# Fitting a minibinder to a CAP domain

A protein surface that mixes aromatic rings, histidines, charged side chains and exposed backbone poses a chemical problem: a binder must cover the nonpolar parts while replacing the hydrogen bonds that the polar parts make with water. The target here, a CAP domain-containing protein from Roseovarius sp. TE539, presented such a surface to a 79-residue minibinder.

Target sequence: MFVFCVVLPLTACSSGGESPAAVAAPDPLATEPGLKAGRAGRAINALRGDRGLLPLVSDPRLDAAAAAHARDMRENGFFSHTGSDGASAGDRVRRAGYGYCFVAENLARGPARIERVLEGWMRSPGHRRNLLTVEARDFGFHHGPGGHWVLVLGRPGC

Starting binder: MERKIKRISSNLLDELWEELRKIDPDAMLMLSLGFGDGKKGPVDVIAIFKEDGKTFYLRVFFEFDTVEEQRRFIREILR

Predicted complex (target, then binder):
């Protein structure tokens, strides 16, 4: 079995550039630390809104699927879209009561803040495609202890 | 086919993760998957780590059951 790795050095090309105006009102993401629900959703929907996309809606069934998978990966010591019992992301959302026409999943592992994870996902073509998909209506999200991040995107109805 | 590829890649991802953590204890490993309408998209595997103050992105390719599938996958996602 071969693994081909392409290492691309990233020269930071960000010129700061576009004058961040002084913040006239508190940014909810910046000024309300400890809000558990919706912080990831607000950040994702800001990225989507900046690109003219419809916001995703938080769904408790997708949250439950995301939390269960994060727990599975932590407790059983693996990192994969396939659960320890062989379940796919689609199987997990169905178990949570979500019938889907579309499902996507982004995973990350390592010590990072939500901003770091989203930055990484946006720089990865496959992860960015999921974040910016027009196919999804709903999302679920979980950040588990031990540094596992799970985003599940879905469209109901099938 | 998909399950076999994921299983093989899972073992290699664990080995990769162990090596990345030696370089950067704050390394991040990411996986993506999407499918609908009975179609599966490719699995995208990215590692992000710092070395000597520079940030690197490492793209990992999964081994396939045949050389032809592997070459096709590499051509479609590399460059």
């Amino acid at each position: 079995m071969f693994v081909f790795c392409v290492v691309l050095p990233l020269t930071a090309c960000s010129s700061g550039g576009e004058s961040p105006a002084a913040v006239a009102a508190p940014d909810p993401l910046a000024t309300e630390p400890g809000l558990k629900a919706g912080r990831a959703g607000r950040a994702i929907n800001a990225l989507r809104g900046d690109r003219g996309l419809l916001p995703l809606v938080s769904d408790p069934r997708l949250d439950a699927a995301a939390a269960a998978h994060a727990r599975d990966m932590r407790e059983n010591g693996f990192f994969s879209h396939t659960g320890s019992d062989g379940a796919s992301a689609g199987d997990r959302v169905r178990r949570a009561g979500y019938g889907y026409c579309f499902v996507a999943e982004n995973l990350a592992r390592g010590p990072a803040r939500i901003e770091r994870v989203l930055e990484g996902w946006m720089r990865s073509p496959g992860h960015r495609r999921n974040l910016l998909t027009v196919e999804a209506r709903d999302f679920g999200f979980h950040h588990g202890p031990g540094g596992h991040w799970v985003l599940v995107l879905g469209r109901p109805g099938c | 086919m998909e399950r076999k590829i994921k299983r093989i890649s899972s073992n290699l991802l664990d080995e990769l993760w162990e090596e990345l953590r030696k370089i950067d204890p704050d390394a991040m490993l990411m996986l993506s998957l999407g499918f609908g309408d009975g179609k599966k998209g490719p699995v995208d595997v990215i590692a992000i780590f710092k070395e000597d103050g520079k940030t690197f992105y490492l793209r990992v390719f999964f081994e396939f059951d045949t050389v032809e599938e592997q070459r096709r996958f590499i051509r479609e996602i590399l460059r």

All structures were computed, and each outcome came from comparing predicted interfaces rather than from measurement. Each variant was made from and compared with the parent sequence, the best design up to that point. Edited residues belong to the binder, and their contact partners to the target.

## Asp14→Asn, Leu33→Ala, Asp37→Lys, Ile74→Leu

Asp14 formed a salt bridge with target Arg109, and the Leu33 backbone bonded to His81, Glu105 and Asn130. Asp37 and Ile74 had no stable partners.

Predicted affinity rose, and this variant became the parent sequence. The binder shifted, losing the salt bridge and setting Ala33 against target Gly126 and His127. No single edit could be credited.

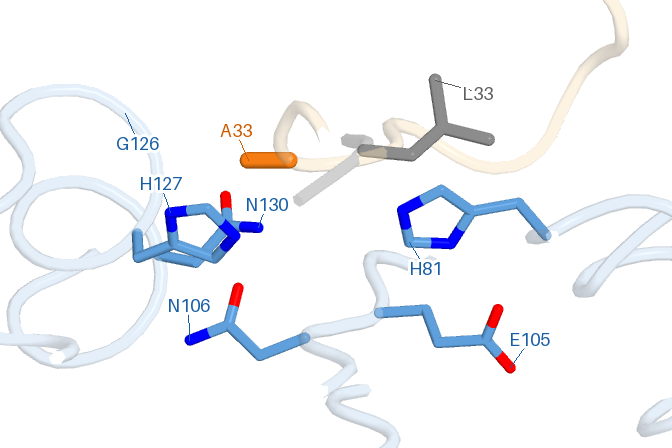
Leu33→Ala near target His81, Gly126 and His127, with the old side chain gray, the new one orange and target residues blue. Dashes in these pictures mark polar contacts in a single prediction; only those that persist from model to model count as bonds in the text.

## Asp26→Asn, Gly34→Ala, Leu78→Met

Asp26 paired with target Arg116, Gly34 bonded to Glu105 and Asn130, and Leu78 touched Phe79.

The variant was predicted to bind more tightly and was carried forward. The binder shifted again: Asn26 lost the pairing, Ala34 met target Phe102 and Ala104, and the Met78 backbone bonded to Ser80. Alanine's methyl group may have helped by covering nonpolar surface.

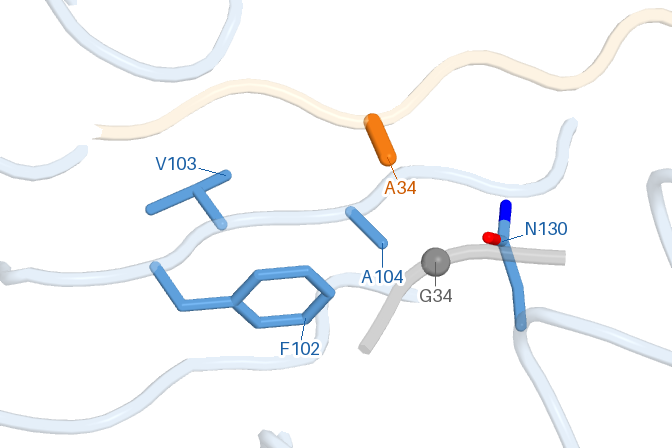
Gly34→Ala near target Phe102 and Ala104, with the old binder superposed on the new pose.

## Gly36→Phe, Leu58→Ile, Phe73→Val

Gly36 grazed target Cys101 and Phe102, while Leu58 touched Val7 and Phe73 touched Met1.

Predicted affinity fell. Phe36 covered Cys101 and Phe102, but packing against the target's hydrophobic amino-terminal segment diminished, perhaps outweighing that gain.

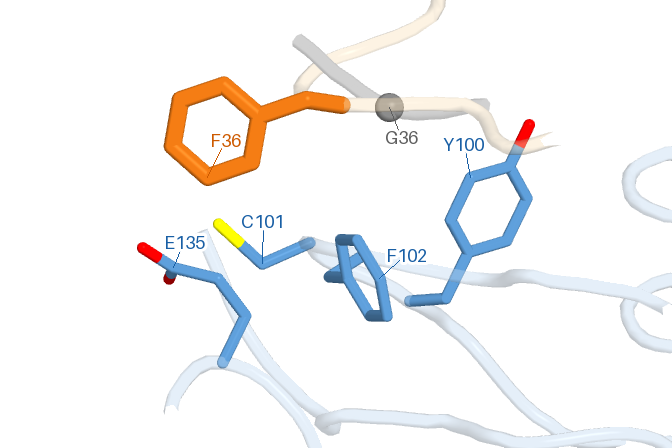
Gly36→Phe beside target Cys101 and Phe102.

## Trp17→Ser, Met28→Leu, Met30→Val, Pro42→Gln

Trp17 lay against target Arg109 and Gly110, and Pro42 against Arg129. The methionines together covered a patch including Ala108, Pro111, Gly120 and Trp121.

Predicted affinity decreased sharply, and the binder could not be placed reliably. Losing a broad ring and two long, flexible side chains probably removed too much packing.

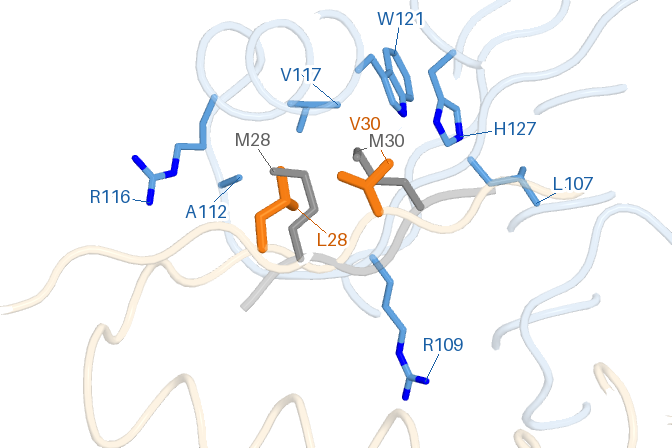
Met30→Val and Met28→Leu with target Leu107, Arg116 and Trp121.

## Asn14→Phe, Leu29→Phe, Phe56→Thr

Asn14 hydrogen-bonded to target Gly77 and Arg109, Leu29 touched Phe79 and Arg109, and Phe56 touched Pro9.

This was a far poorer predicted binder, with no dependable pose. Phenylalanine cannot reproduce asparagine's side-chain hydrogen bonds, which may have contributed.

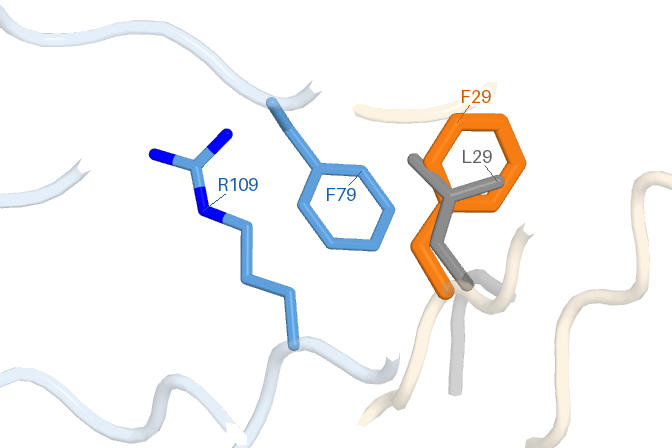
Leu29→Phe with target Phe79 and Arg109.

## Ser10→His, Leu29→Asn, Glu69→Gln, Arg79→Ala

Ser10 touched target Phe78, Leu29 lay against Phe79 and Arg109, Glu69 bonded to Met1, and binder Arg79 skimmed Thr82.

The variant was predicted to bind more weakly. Asn29 kept leucine's contacts and added a hydrogen bond to Arg109, while Gln69 released Met1. Burying an amide beside target Phe79 may have cost more than the new bond repaid.

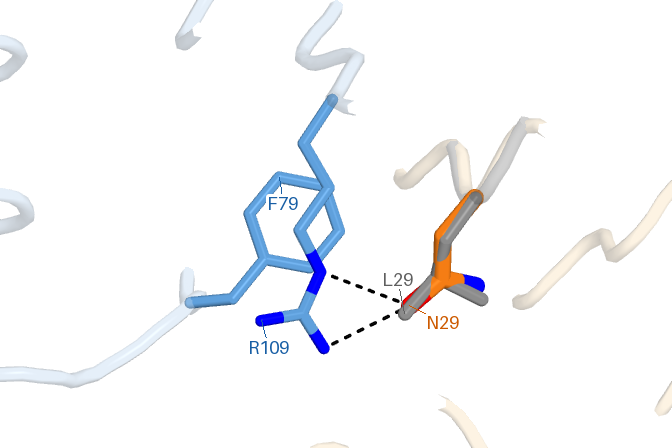
Leu29→Asn beside target Phe79 and Arg109.

## Leu29→Phe, Lys37→Gln, Ile46→Glu, Glu63→Ile

Leu29 contacted target Phe79, and Ile46 covered Ser124 and His127. Lys37 and Glu63 made backbone bonds to Cys101 and Phe2, respectively.

Predicted affinity fell steeply. The backbone bonds survived, Phe29 kept leucine's partners, and Glu46 hydrogen-bonded to Ser124 and His127. Stripping water from that carboxylate, or accommodating the larger ring, may have been costly.

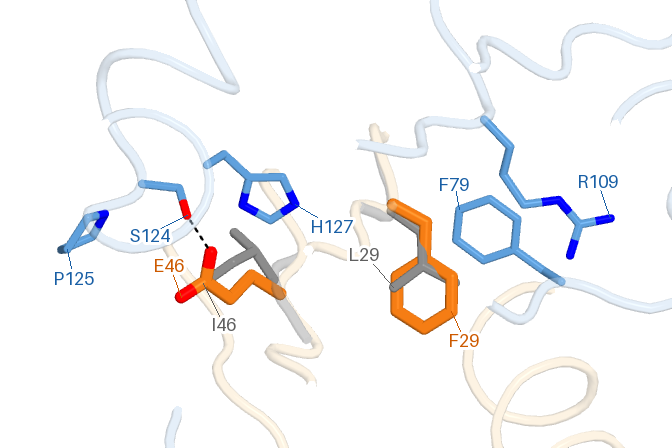
Leu29→Phe and Ile46→Glu with target Phe79, Arg109, Ser124 and His127.

## Pro42→Leu, Phe56→His, Tyr57→Ile

Pro42 touched target Arg129, while Phe56 and Tyr57 held the stretch from Leu8 to Leu10.

A poorer predicted binder resulted. Leu42 still reached Arg129, but His56 and Ile57 had no lasting contacts, suggesting that the loss arose in the binder's third strand.

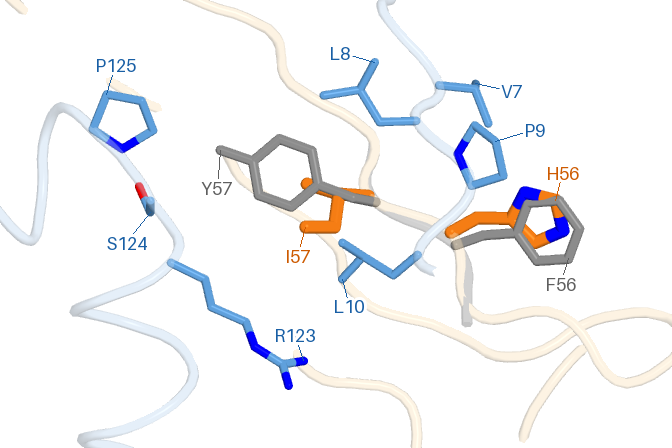
Tyr57→Ile and Phe56→His with target Leu8, Pro9 and Leu10.

## Trp17→Tyr, Met28→Asp, Ser32→Gly

Trp17 covered target Arg109 and Gly110, Met28 touched Pro111, Arg116 and Gly120, and Ser32 rested on His127.

Predicted affinity decreased. Tyr17 retained its partners and Asp28 gained a salt bridge to Arg116, but Asp28 no longer reached Gly120, nor did Gly32 pack against His127. The charge pair apparently did not compensate for smaller side chains.

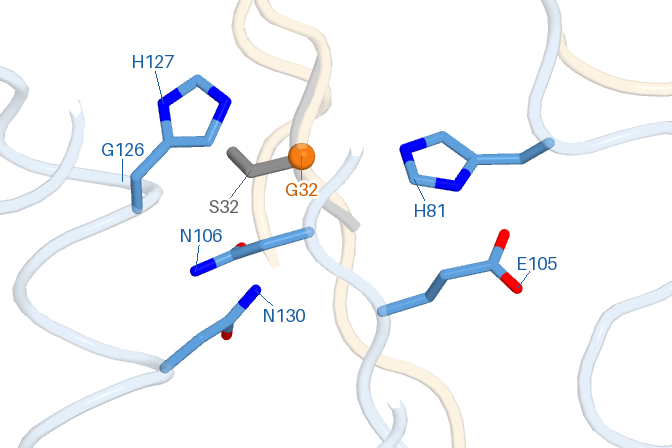
Ser32→Gly near target His81 and His127.

## Leu29→Thr, Phe64→Val

Leu29 sat against target Phe79 and Arg109, and Phe64 against Met1.

Weaker binding was predicted. Thr29 kept Phe79 and the backbone bond to Arg109 but stopped packing against that arginine, and Val64 lost Met1. Both replacements may have been too short.

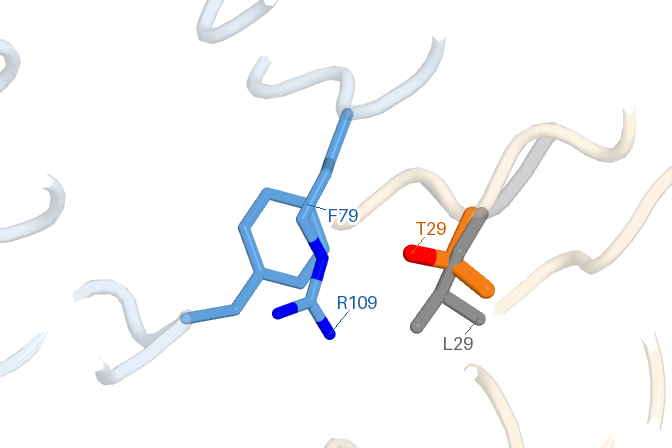
Leu29→Thr beside target Phe79 and Arg109.

## Leu31→Asn, Phe62→Leu

Leu31 nestled among target Phe79, Ser80, His81 and Leu107, and Phe62 touched Met1 and Val3.

Predicted affinity fell. Asn31 added hydrogen bonds to His81, while Leu62 lost both partners. The largely nonpolar surroundings probably suited Leu31 better, although the two effects could not be separated.

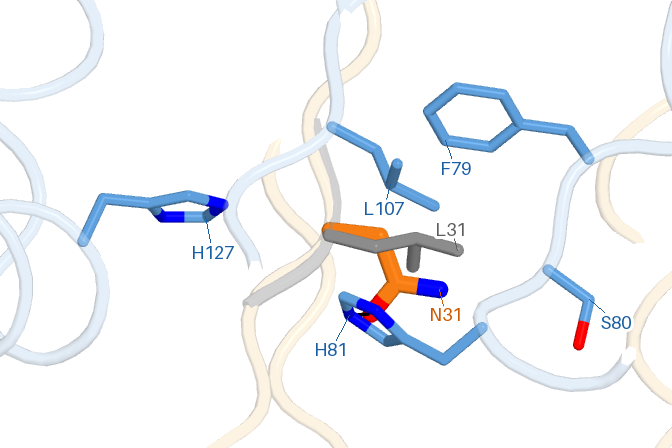
Leu31→Asn among target Phe79, His81 and Leu107.

## Ser10→Trp, Pro42→Trp

Ser10 contacted target Phe78, and Pro42 contacted Arg129.

The variant was a poorer predicted binder. Trp10 additionally reached Gly77 and Phe79, and Trp42 reached Gly126, while binder Phe61 lost its packing against target Phe4. These mostly expanded contacts did not explain the decline.

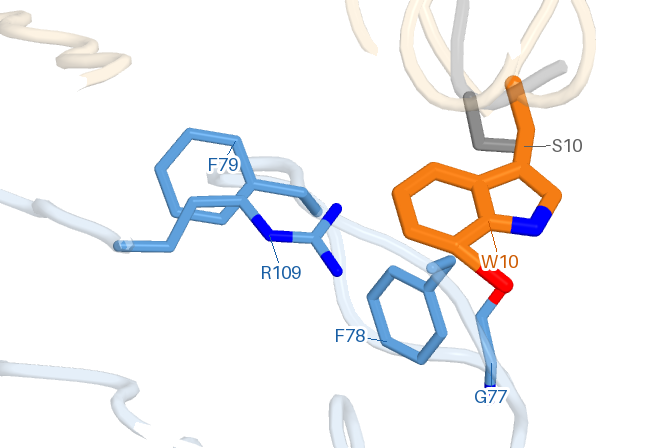
Ser10→Trp near target Gly77, Phe78 and Phe79.

## Ala33→Arg, Lys39→His, Arg59→Trp

The Ala33 backbone bonded to target His81, Glu105 and Asn130. Lys39 formed a salt bridge with Glu135, and Arg59 paired with the Val6 backbone.

Predicted affinity decreased. Arg33 merely preserved alanine's contacts, whereas His39 lost the salt bridge and Trp59 the backbone pairing, making those edits the likelier causes.

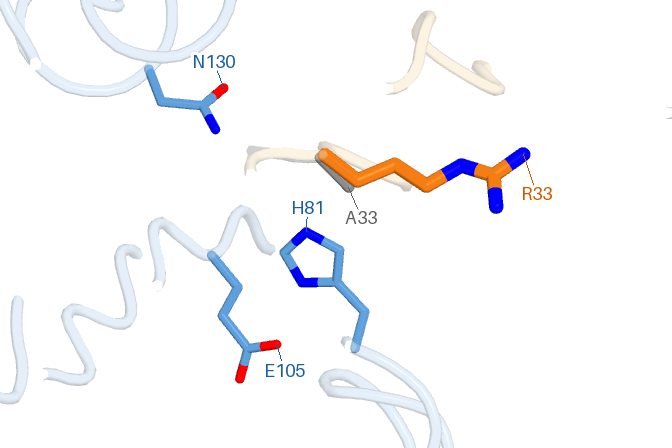
Ala33→Arg with target His81, Glu105 and Asn130.

## Leu29→Lys, Lys37→Phe, Phe56→Leu, Glu69→Asp

The original residues' partners included target Phe79, Cys101, Pro9 and Met1, respectively.

This variant was predicted to bind much more weakly, and its placement was uncertain. Repulsion between binder Lys29 and target Arg109 was one possible cause.

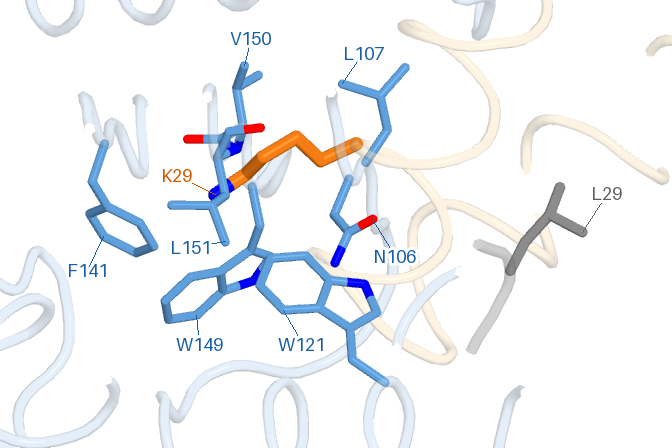
Leu29→Lys, with the variant superposed on the earlier pose and target Asn106, Leu107 and Trp121 shown.

## Pro42→Phe, Val67→Glu

Pro42, in the second strand, touched target Arg129. Val67, in the second helix, had no stable partner.

Predicted affinity increased greatly, giving a new parent sequence. Phe42 covered Gly126 and Arg129, and Glu67 hydrogen-bonded to Tyr100. A flat ring suits glycine and arginine surfaces, but tryptophan had reached the same pair in a poorer variant, so ring size or the accompanying edits probably mattered.

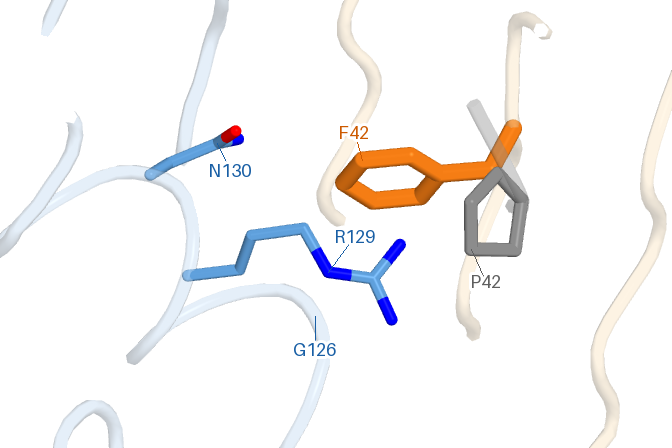
Pro42→Phe beside target Gly126 and Arg129.

## Trp17→Tyr, Phe61→Arg, Leu74→Ala

Trp17 lay on target Arg109 and Gly110, Phe61 paired with the Phe4 backbone, and Leu74 contacted His81 and Thr82.

Predicted affinity fell sharply, leaving no reliable pose. Shrinking or charging three hydrophobic side chains may have disturbed the interface or the binder's own fold.

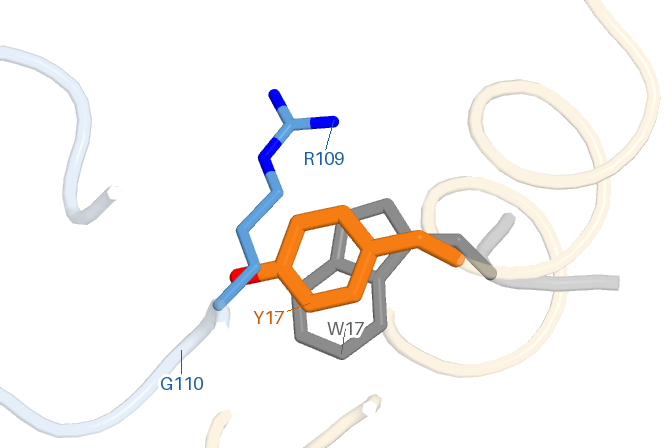
Trp17→Tyr with target Arg109 and Gly110.

## Ala27→Leu, Val60→His, Phe62→Ala

Ala27 brushed target Arg109 and Gly110, Val60 skimmed Val3 through Cys5, and Phe62 packed against Met1 and Val3.

The result was a much poorer predicted binder. Leu27 gained nothing, and His60 and Ala62 made no persistent contacts, suggesting that the third strand needed its hydrophobic residues.

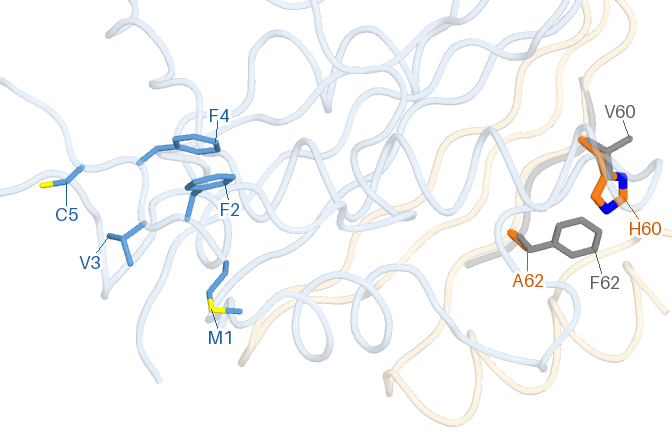
Val60→His and Phe62→Ala with target Met1 through Cys5.

## Glu2→Lys, Ser10→Lys, Asp44→Ser

Glu2 had no regular partner, Ser10 touched target Phe78, and Asp44 bonded to the Gly126 backbone.

Predicted affinity rose, and the edits were kept. Neither lysine held the target and Ser44 only grazed it, but binder Tyr57 and Arg59 gained hydrogen bonds to target Arg123. The benefit may therefore have been indirect.

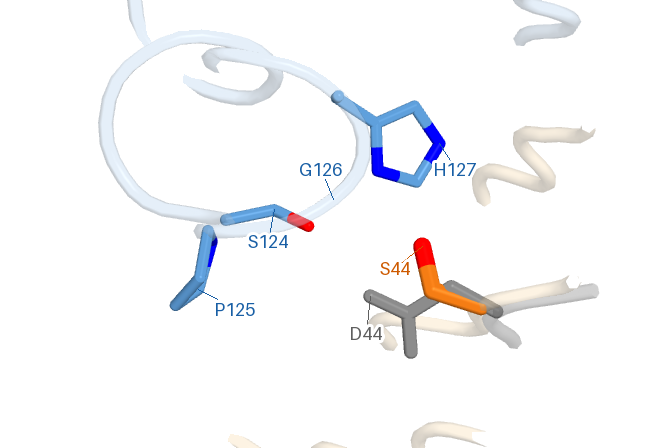
Asp44→Ser near target Ser124, Gly126 and His127.

## Ile8→Val, Trp17→Tyr, Lys39→Met

Ile8 lacked a stable contact, Trp17 covered target Arg109 and Gly110, and Lys39 paired with Glu135.

The variant was predicted to bind more weakly. Met39 touched Phe102 and Glu135 but could not form a salt bridge, and Tyr17 offered the same partners a smaller ring. Either change could have contributed.

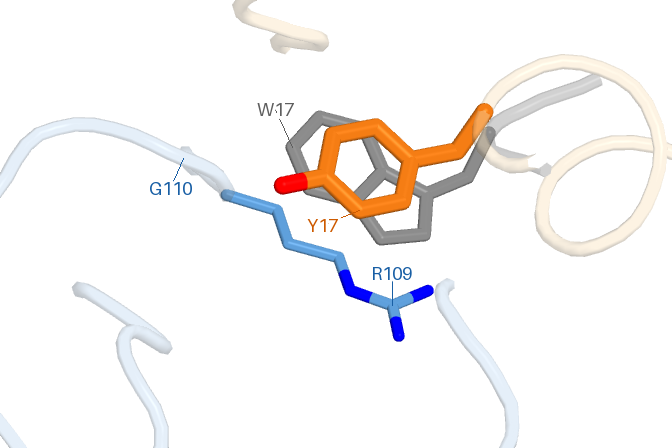
Trp17→Tyr near target Arg109 and Gly110, with the old binder superposed on the new pose.

## The final design and what the predictions favor

The best design was the parent sequence completed by Glu2→Lys, Ser10→Lys and Asp44→Ser. It also carried Asp14→Asn, Asp26→Asn, Leu33→Ala, Gly34→Ala, Asp37→Lys, Pro42→Phe, Val67→Glu, Ile74→Leu and Leu78→Met. Its interface was confidently modelled, and its predicted affinity was far above that of the starting binder.

Final sequence: MKRKIKRISKNLLNELWEELRKIDPNAMLMLSAAFGKGKKGFVSVIAIFKEDGKTFYLRVFFEFDTEEEQRRFLREIMR

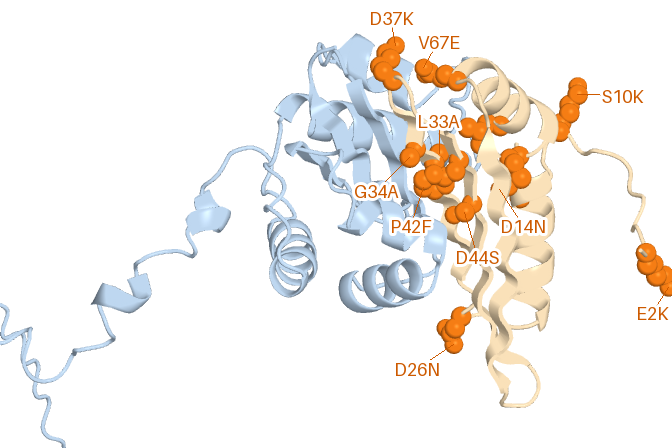
The final complex, with the target pale blue, the binder pale orange and side chains that differ from the start as orange spheres.

The predictions favored a binder whose first strand and following loop, positions 29 to 37, paired with the target backbone from Arg109 to Cys101. Nonpolar side chains flanked those bonds: Leu29 and Leu31 against target Phe79, Met28 against Pro111, Met30 against Trp121, and Ile46 against Ser124. Alanine sufficed at binder positions 33 and 34.

Around this core, the favored design placed the rings of Trp17 and Phe42 on target Arg109 and Arg129, and matched polar Asn14, Lys39 and Glu67 with target Arg109, Glu135 and Tyr100, respectively.

Because edits always came in groups, individual preferences remain inferences. The predictions disfavored variants that shrank Trp17, replaced Leu29 or Lys39, put polar groups at binder positions 28, 31 or 46, or removed aromatic residues from the third strand, even when a new hydrogen bond or salt bridge appeared in exchange.